# Tuning a minibinder against an Acinetobacter DUF1871 protein

The starting design is a helical minibinder of 68 residues that rests its second and third helices against a mostly loop-built surface. That surface belongs to a DUF1871 domain-containing protein from Acinetobacter, possibly represented here by just one domain.

Target: MPRDTNDNLAQHPIVYELRQILLNNWDPIGISDIKNMADEYDSYLHDLLILAESTNTQIEDYRDELICIERDFMGLDADIKQCTQAAILIHALALKYQV

Starting binder: QIISEFVEIIEKLIENLKNGGDGKGYRPALREIVKFTKENKDGDEEYAKISEEMLQEFIKIYREARKQ

Backbone model:
């Protein structure tokens, strides 16, 4: 999960941007505009950040993780198109911070 | 008719909580209730108000169950 620096990971800007992607571009429950629900997807950030640490992680890896979350942790029929759209943004976010 | 569907969803979630269910039923139920409320948000004013009130009560129950 953590980056390799002495930085506090909880305050790393990638965390903030990833949360926004999950809320604005994924949001399988539809709660992004409901106050007091903005932390609903925070428990999934850790595993996505681990994926983002590797330069070898592909869009399909993010997509498959999001599908797994919807099916195995939420009990939903995964929306593959939505998971793919979010995965594209997460992949671009990870590359941005890997400079 | 619509209120009956909403009540059925809430009762199913409550039954899940009472039986110590695995929690997977909470999120599908929440999604359906949120979808229902959004579909009625721009409709009849009384209907939209009832939908929103029931959504807030459901969220309260849902978040309490999630702490488990």
């Amino acid at each position: 999960m953590p980056r390799d620096t002495n930085d506090n990971l909880a305050q790393h800007p990638i965390v903030y941007e990833l949360r926004q992607i999950l809320l604005n571009n994924w949001d399988p429950i539809g709660i992004s505009d409901i106050k007091n629900m903005a932390d609903e997807y925070d428990s999934y950030l850790h595993d996505l950040l681990i994926l983002a640490e590797s330069t070898n992680t592909q869009i399909e890896d993010y997509r498959d993780e999001l599908i797994c979350i919807e099916r195995d942790f939420m009990g939903l029929d995964a929306d593959i198109k939505q998971c793919t759209q979010a995965a594209i943004l997460i992949h671009a976010l990870a590359l941005k911070y890997q400079v | 008719q619509i209120i009956s569907e909403f009540v059925e969803i809430i009762e199913k979630l409550i039954e899940n909580l009472k039986n110590g269910g695995d929690g997977k039923g909470y999120r599908p139920a929440l999604r359906e209730i949120v979808k229902f409320t959004k579909e009625n948000k721009d409709g009849d004013e009384e209907y939209a108000k009832i939908s929103e009130e029931m959504l807030q009560e459901f969220i309260k129950i849902y978040r309490e169950a999630r702490k488990q």

Binder helix 2 covers target I29, G30, M74 and L76, while helix 3 meets target I34, M37 and the acidic D39 and E40. All structures and binding outcomes here are computed, not measured. Each step mutates the best design so far and is compared with it, and mutated positions are always the binder's.

## Step 1

Q: R31 lies against target I29 and L76, L55 grazes target I34, and R66 pairs with target E40. What does R31E+L55D+R66L do?

A: Predicted binding is weaker, with no reliable placement. Acids beside hydrophobic residues and the loss of a salt bridge could both contribute.

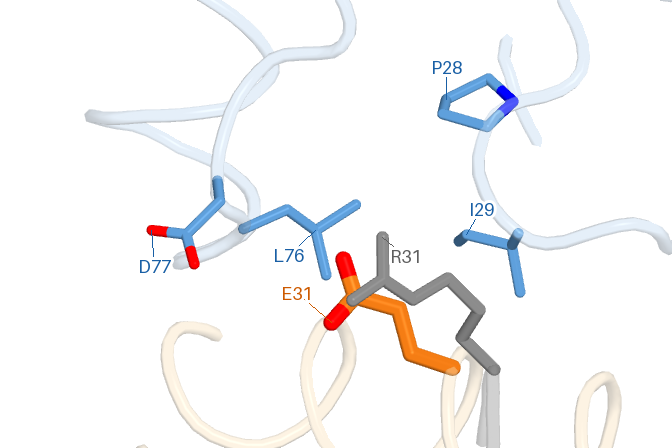
R31E on the earlier pose near target P28, I29 and L76, with the old side chain gray, the new one orange and target residues blue. In every panel, a dashed line is a polar contact in that particular model; some don't hold up in repeat predictions, and the text doesn't count them.

## Step 2

Q: N16, on helix 1, has no lasting contact with the target. Does N16E matter?

A: Predicted affinity is essentially unchanged. The glutamate also stays clear of the target, and the starting design stands.

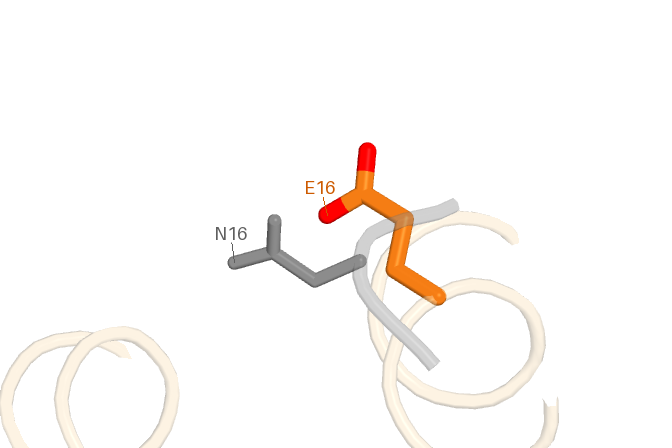
N16E, with no target residue close enough to draw.

## Step 3

Q: K38 hydrogen-bonds to the target's G30 backbone and forms a salt bridge with its D33. How does K38R compare?

A: Predicted binding is about the same. Arginine preserves both interactions and leans on target G30, while binder L30 reaches target I31. Either positive side chain seems adequate, and lysine stays.

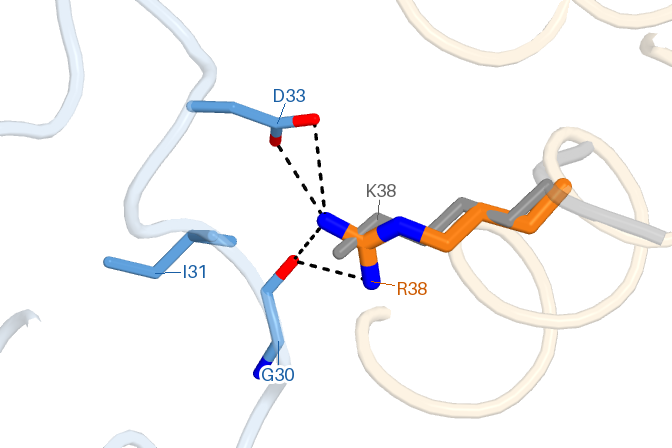
K38R beside target G30, I31 and D33.

## Step 4

Q: R27 touches target I29, M74 and the F73 backbone, L30 touches target I29, and L55 brushes target I34. What about R27N+L30S+L55I?

A: Predicted affinity is much lower, and the binding mode is uncertain. Short polar side chains probably cover target I29 poorly.

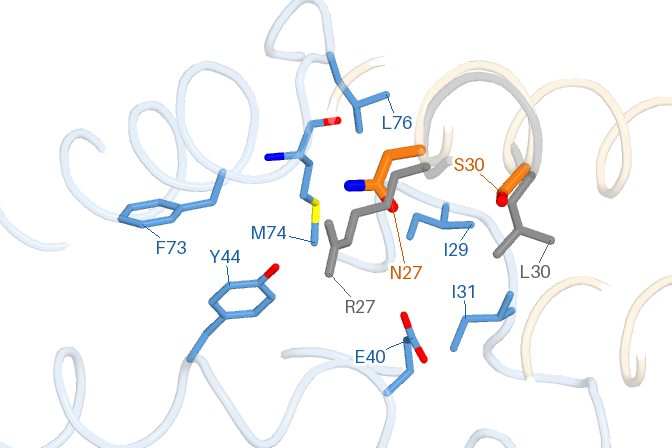
R27N+L30S near target I29, F73 and M74.

## Step 5

Q: R27 rests on target I29 and M74 and hydrogen-bonds to the F73 backbone, while I33 and Y47 sit outside the interface. What follows from R27L+I33L+Y47L?

A: Predicted binding is stronger, and all three mutations carry forward. L27 gives up the hydrogen bond but retains target I29 and M74, nonpolar neighbours that plausibly suit leucine. L33 and L47 remain off the interface, though they might help through the fold.

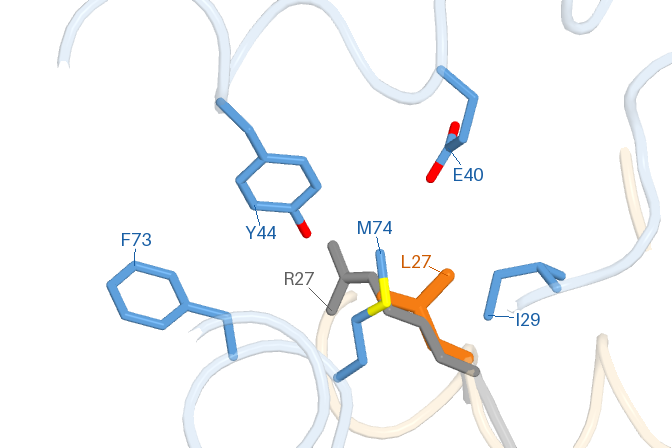
R27L near target I29, F73 and M74.

## Step 6

Q: K24 now skims target F73 and M74, L55 skims target I34, and Q56 hydrogen-bonds to target N36. How does K24E+L55Y+Q56K fare?

A: Predicted affinity is lower. The binder shifts, with Y55 bonding to target E40, K56 meeting target F73 and E24 out of contact. The new contacts apparently cannot offset binder Y62 losing target E40 and binder I59 losing target I34.

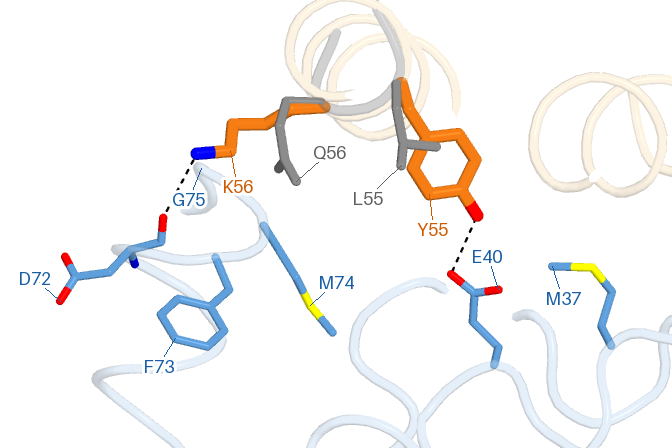
Q56K+L55Y near target M37, E40 and F73, with the old binder laid onto the new pose.

## Step 7

Q: L27 contacts target I29 and M74, I59 contacts target I34 and M37, and Y62 hydrogen-bonds to target E40. What does L27V+I59Q+Y62V bring?

A: The result is weaker predicted binding. V27 adds target L76, and Q59 trades target I34 for a hydrogen bond to target E40. V62 loses touch altogether, so the missing tyrosine may outweigh those additions.

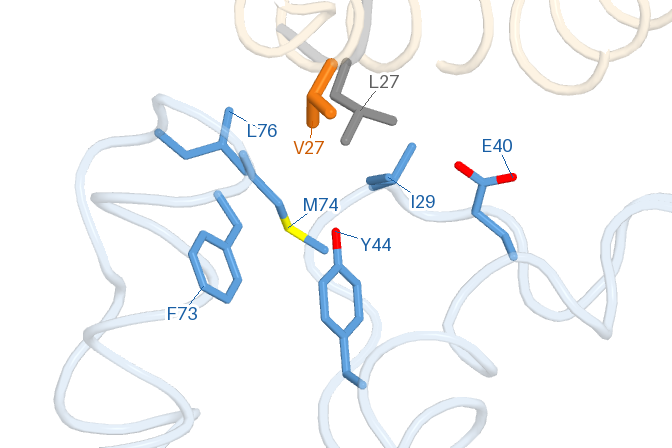
L27V among target I29, M74 and L76.

## Step 8

Q: L30 leans on target I29, while Y62 and R66 both engage target E40. What happens with L30A+Y62H+R66N?

A: Predicted affinity falls sharply, leaving no trustworthy pose. Every replacement is smaller, which likely thins both the hydrophobic cover and the hold on the acid.

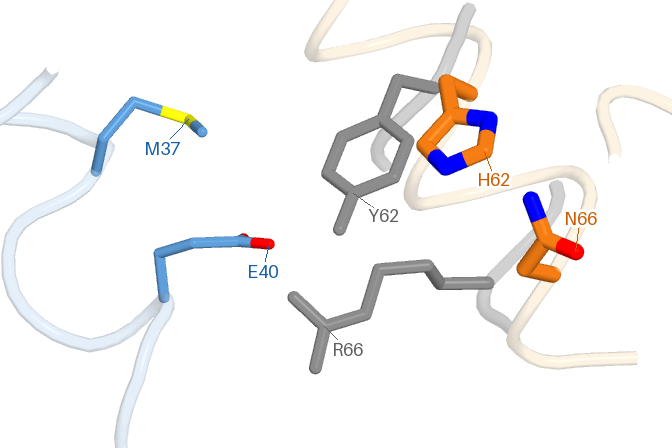
Y62H+R66N on the earlier pose, near target M37 and E40.

## Step 9

Q: V34 sits against target G30. What does the extra carbon of V34I do?

A: Predicted binding hardly moves. The isoleucine meets the target's own I34 instead, while binder L30 loses target I29. It looks like an even trade, and valine stays.

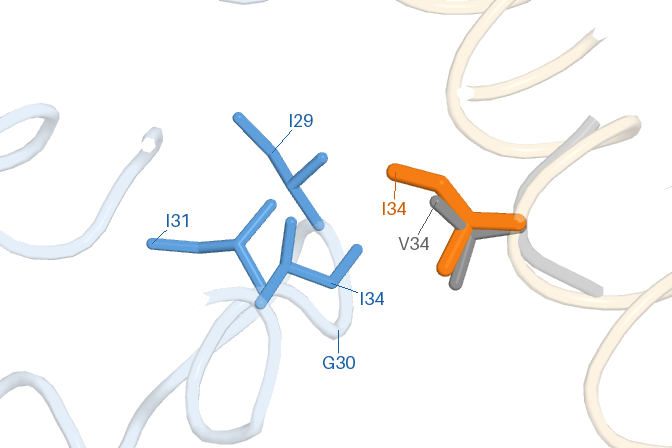
V34I near target G30, I31 and I34.

## Step 10

Q: L55 only just reaches target I34. How does L55Y do alone?

A: Predicted affinity is lower, and the binder cannot be placed with confidence. This isolates tyrosine as unfavorable here, perhaps because its ring is too bulky for the spot.

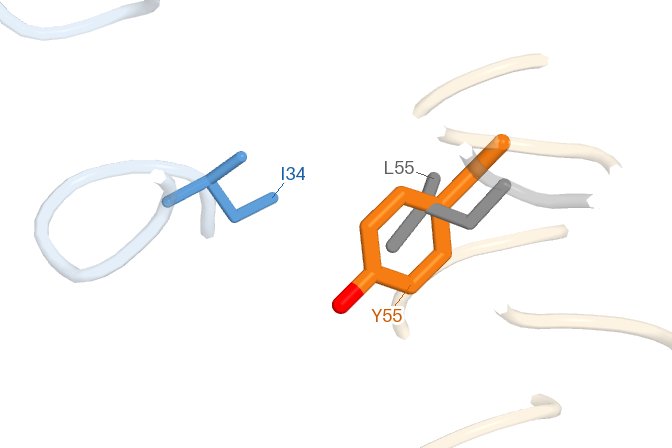
L55Y beside target I34.

## Step 11

Q: Binder P28 nestles against target G75 and L76. R31 contacts target I29, L76 and the target's P28 backbone, and Y62 bonds to target E40. What about P28W+R31G+Y62R?

A: Predicted binding weakens, with no dependable pose. Tryptophan may crowd the target's loop, while glycine removes a contacting side chain and can loosen a helix.

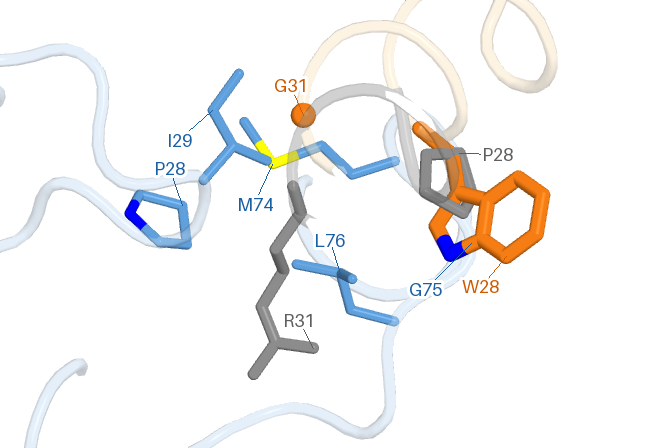
P28W+R31G near target I29, G75 and L76.

## Step 12

Q: Binder P28 meets target G75 and L76, L30 meets target I29, and R63 touches target M37 and pairs with its D39. What comes of P28M+L30Q+R63M?

A: Predicted affinity is far lower, and no clear pose emerges. Losing the compact proline or putting a polar group beside target I29 could be responsible, though the effects cannot be separated.

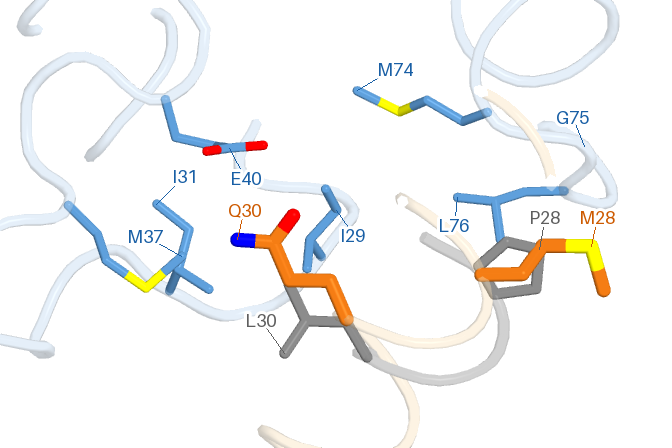
L30Q+P28M near target I29, G75 and L76.

## Step 13

Q: R31 contacts target P28, I29 and L76, I59 contacts target I34 and M37, and R63 contacts target M37 and D39. How does R31K+I59V+R63L compare?

A: Predicted affinity is higher, and this becomes the best design so far. K31 keeps arginine's contacts, V59 holds target M37, and L63 exchanges the salt bridge for packing against target N36. Binder K24 gains a salt bridge to target E40, and binder L30 reaches target M37. The smaller side chains may together let the helices settle more snugly.

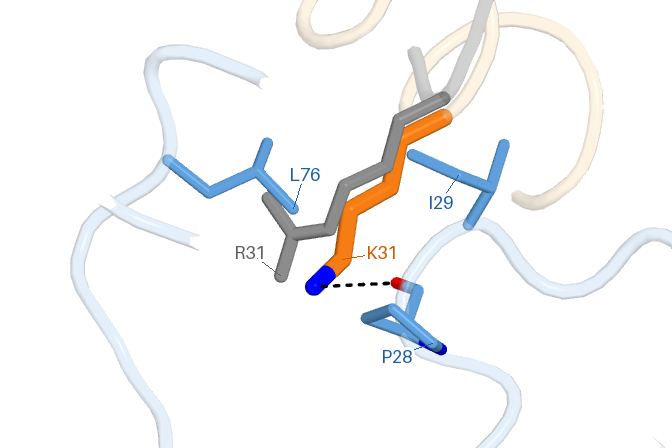
R31K beside target P28, I29 and L76.

## Step 14

Q: K31 engages target P28, I29 and L76, L55 grazes target I34, and Y62 spans target M37 and E40. What does K31E+L55P+Y62K do?

A: Predicted binding is much weaker, with the placement unresolved. Proline probably disrupts helix 3, and the other mutations replace well-connected side chains.

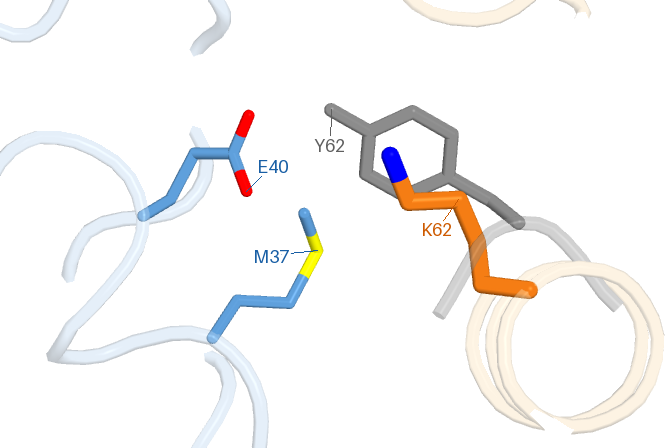
Y62K on the earlier pose, near target M37 and E40.

## Step 15

Q: I9 and K12 on helix 1 and I50 on helix 3 lack persistent target contacts. Does I9E+K12L+I50E change anything?

A: Predicted affinity holds level, and the mutations are not kept. None reaches the target. Binder K24 loses its salt bridge to target E40, suggesting that this pairing is dispensable.

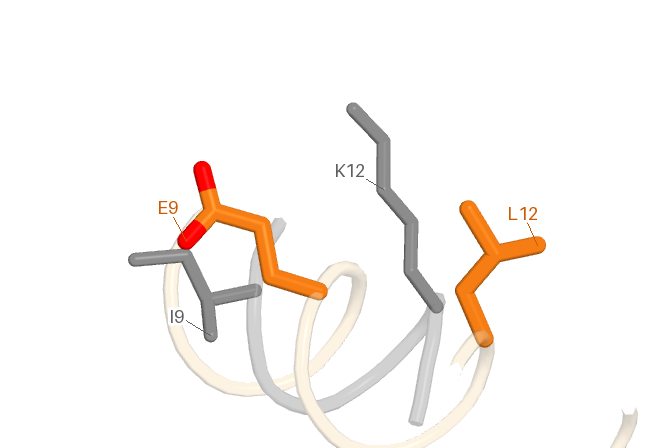
I9E+K12L with the old binder laid onto the new pose and no target residue close enough to draw.

## Step 16

Q: L27 touches target I29 and M74, K38 bonds to the target's G30 backbone, and Y62 spans target M37 and E40. What about L27Y+K38D+Y62F?

A: Predicted binding comes out weaker. Y27 gains a hydrogen bond to target E40, but F62 lacks the hydroxyl and keeps only target M37, and D38 disengages. Binder K24 also loses target E40, and binder P28 loses target G75. These losses likely outweigh the gain.

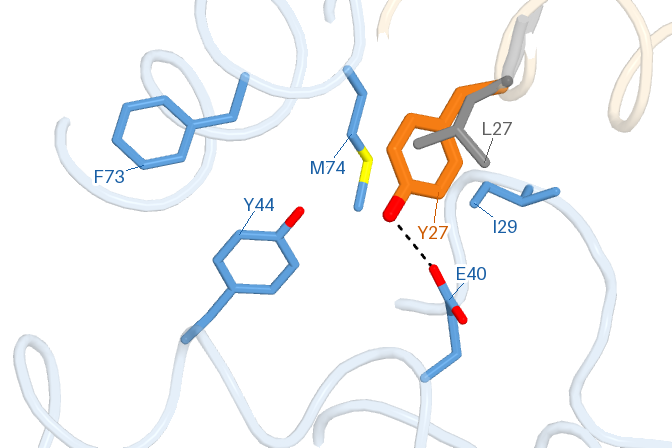
L27Y near target I29, E40 and M74.

## Step 17

Q: K31 contacts target P28, I29 and L76, V34 rests on target G30, and L63 on target N36. What follows from K31P+V34A+L63I?

A: Predicted affinity drops steeply, and no convincing pose remains. Proline may kink helix 2 where it meets the target, and alanine offers less surface than valine.

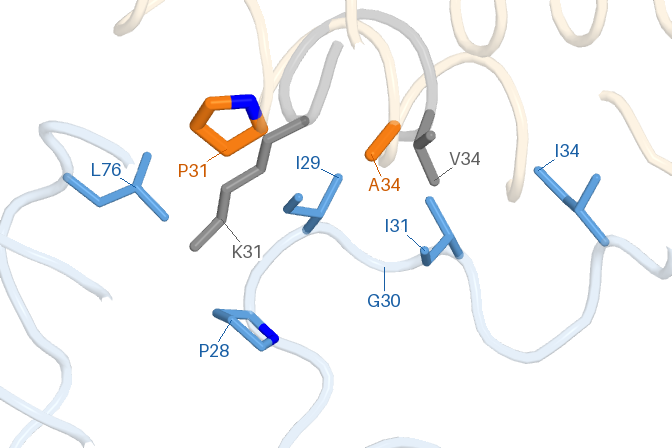
K31P+V34A near target I29, G30 and L76.

## Step 18

Q: E57, on helix 3, makes no regular contact with the target. What does E57V do?

A: Predicted binding is much stronger, and the mutation is kept. V57 is also outside the interface, so contacts do not explain the gain. An indirect effect on the binder's helices or charge is possible.

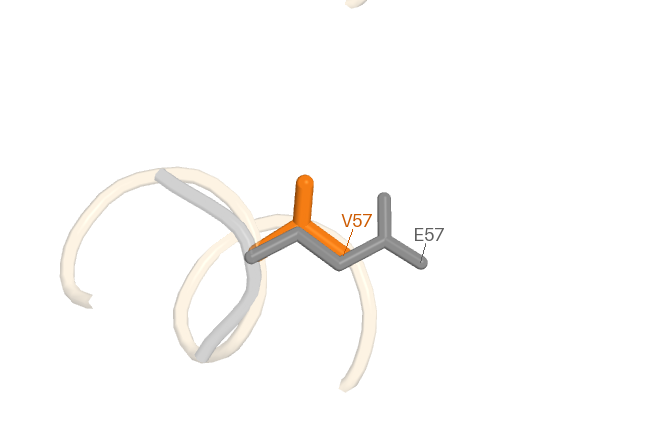
E57V, with no target residue close enough to draw.

## Step 19

Q: Binder P28 now lies against target M74, G75 and L76, while G43, in a loop, and Q56 have no stable target contact. How does P28V+G43K+Q56D fare?

A: Predicted affinity is much lower, with no well-defined pose. Valine may fit less closely than proline, or the binder's loop may need glycine's flexibility.

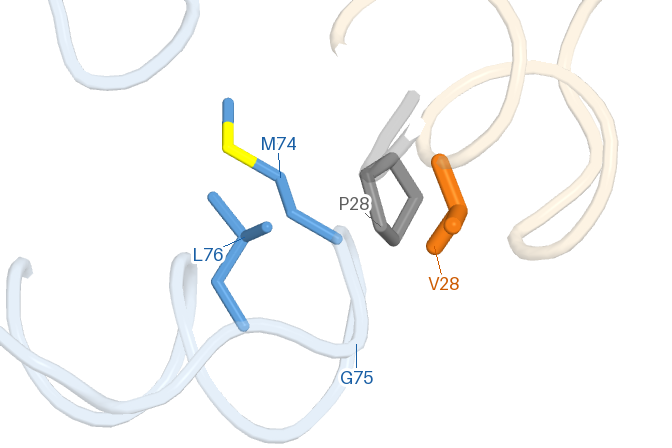
P28V beside target M74, G75 and L76.

## What this target wants

The best design comes from step 18 and carries R27L+R31K+I33L+Y47L+E57V+I59V+R63L. Its interface is confidently modelled, and its predicted binding is far stronger than the starting design's.

Final binder: QIISEFVEIIEKLIENLKNGGDGKGYLPALKELVKFTKENKDGDEELAKISEEMLQVFVKIYLEARKQ

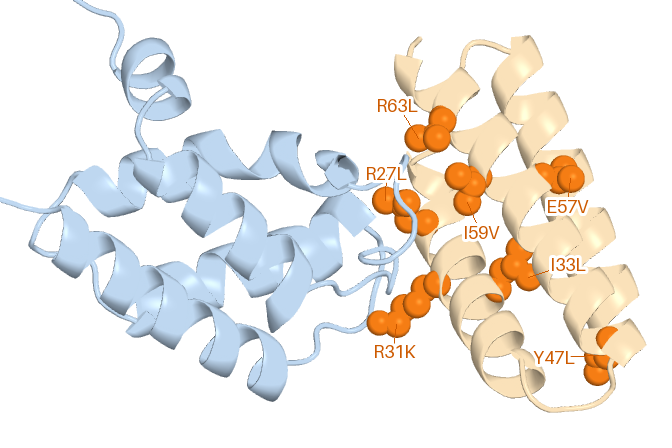
The final complex, with the target pale blue, the binder pale orange and the side chains that differ from the start as orange spheres.

On binder helix 2, the predictions favor nonpolar L27, P28, L30 and V34 over the target patch running from I29 and G30 to M74 and L76. Position 31 suits lysine or arginine, long enough to lie across that patch and bond to the target's backbone.

On helix 3, they favor moderate-sized hydrophobic L55, V59 and L63 against target I34, N36 and M37. Binder Y62 supplies a ring for target M37 and a hydroxyl for target E40, while binder R66 pairs with target D39 and E40. Valine at 57 helps without touching the target.

The predictions argue against tyrosine at 55. Less certainly, since these changes come in groups, they disfavor replacing binder P28 or Y62, small or polar residues at 30, acids facing the hydrophobic patch, and new prolines within the contacting helices.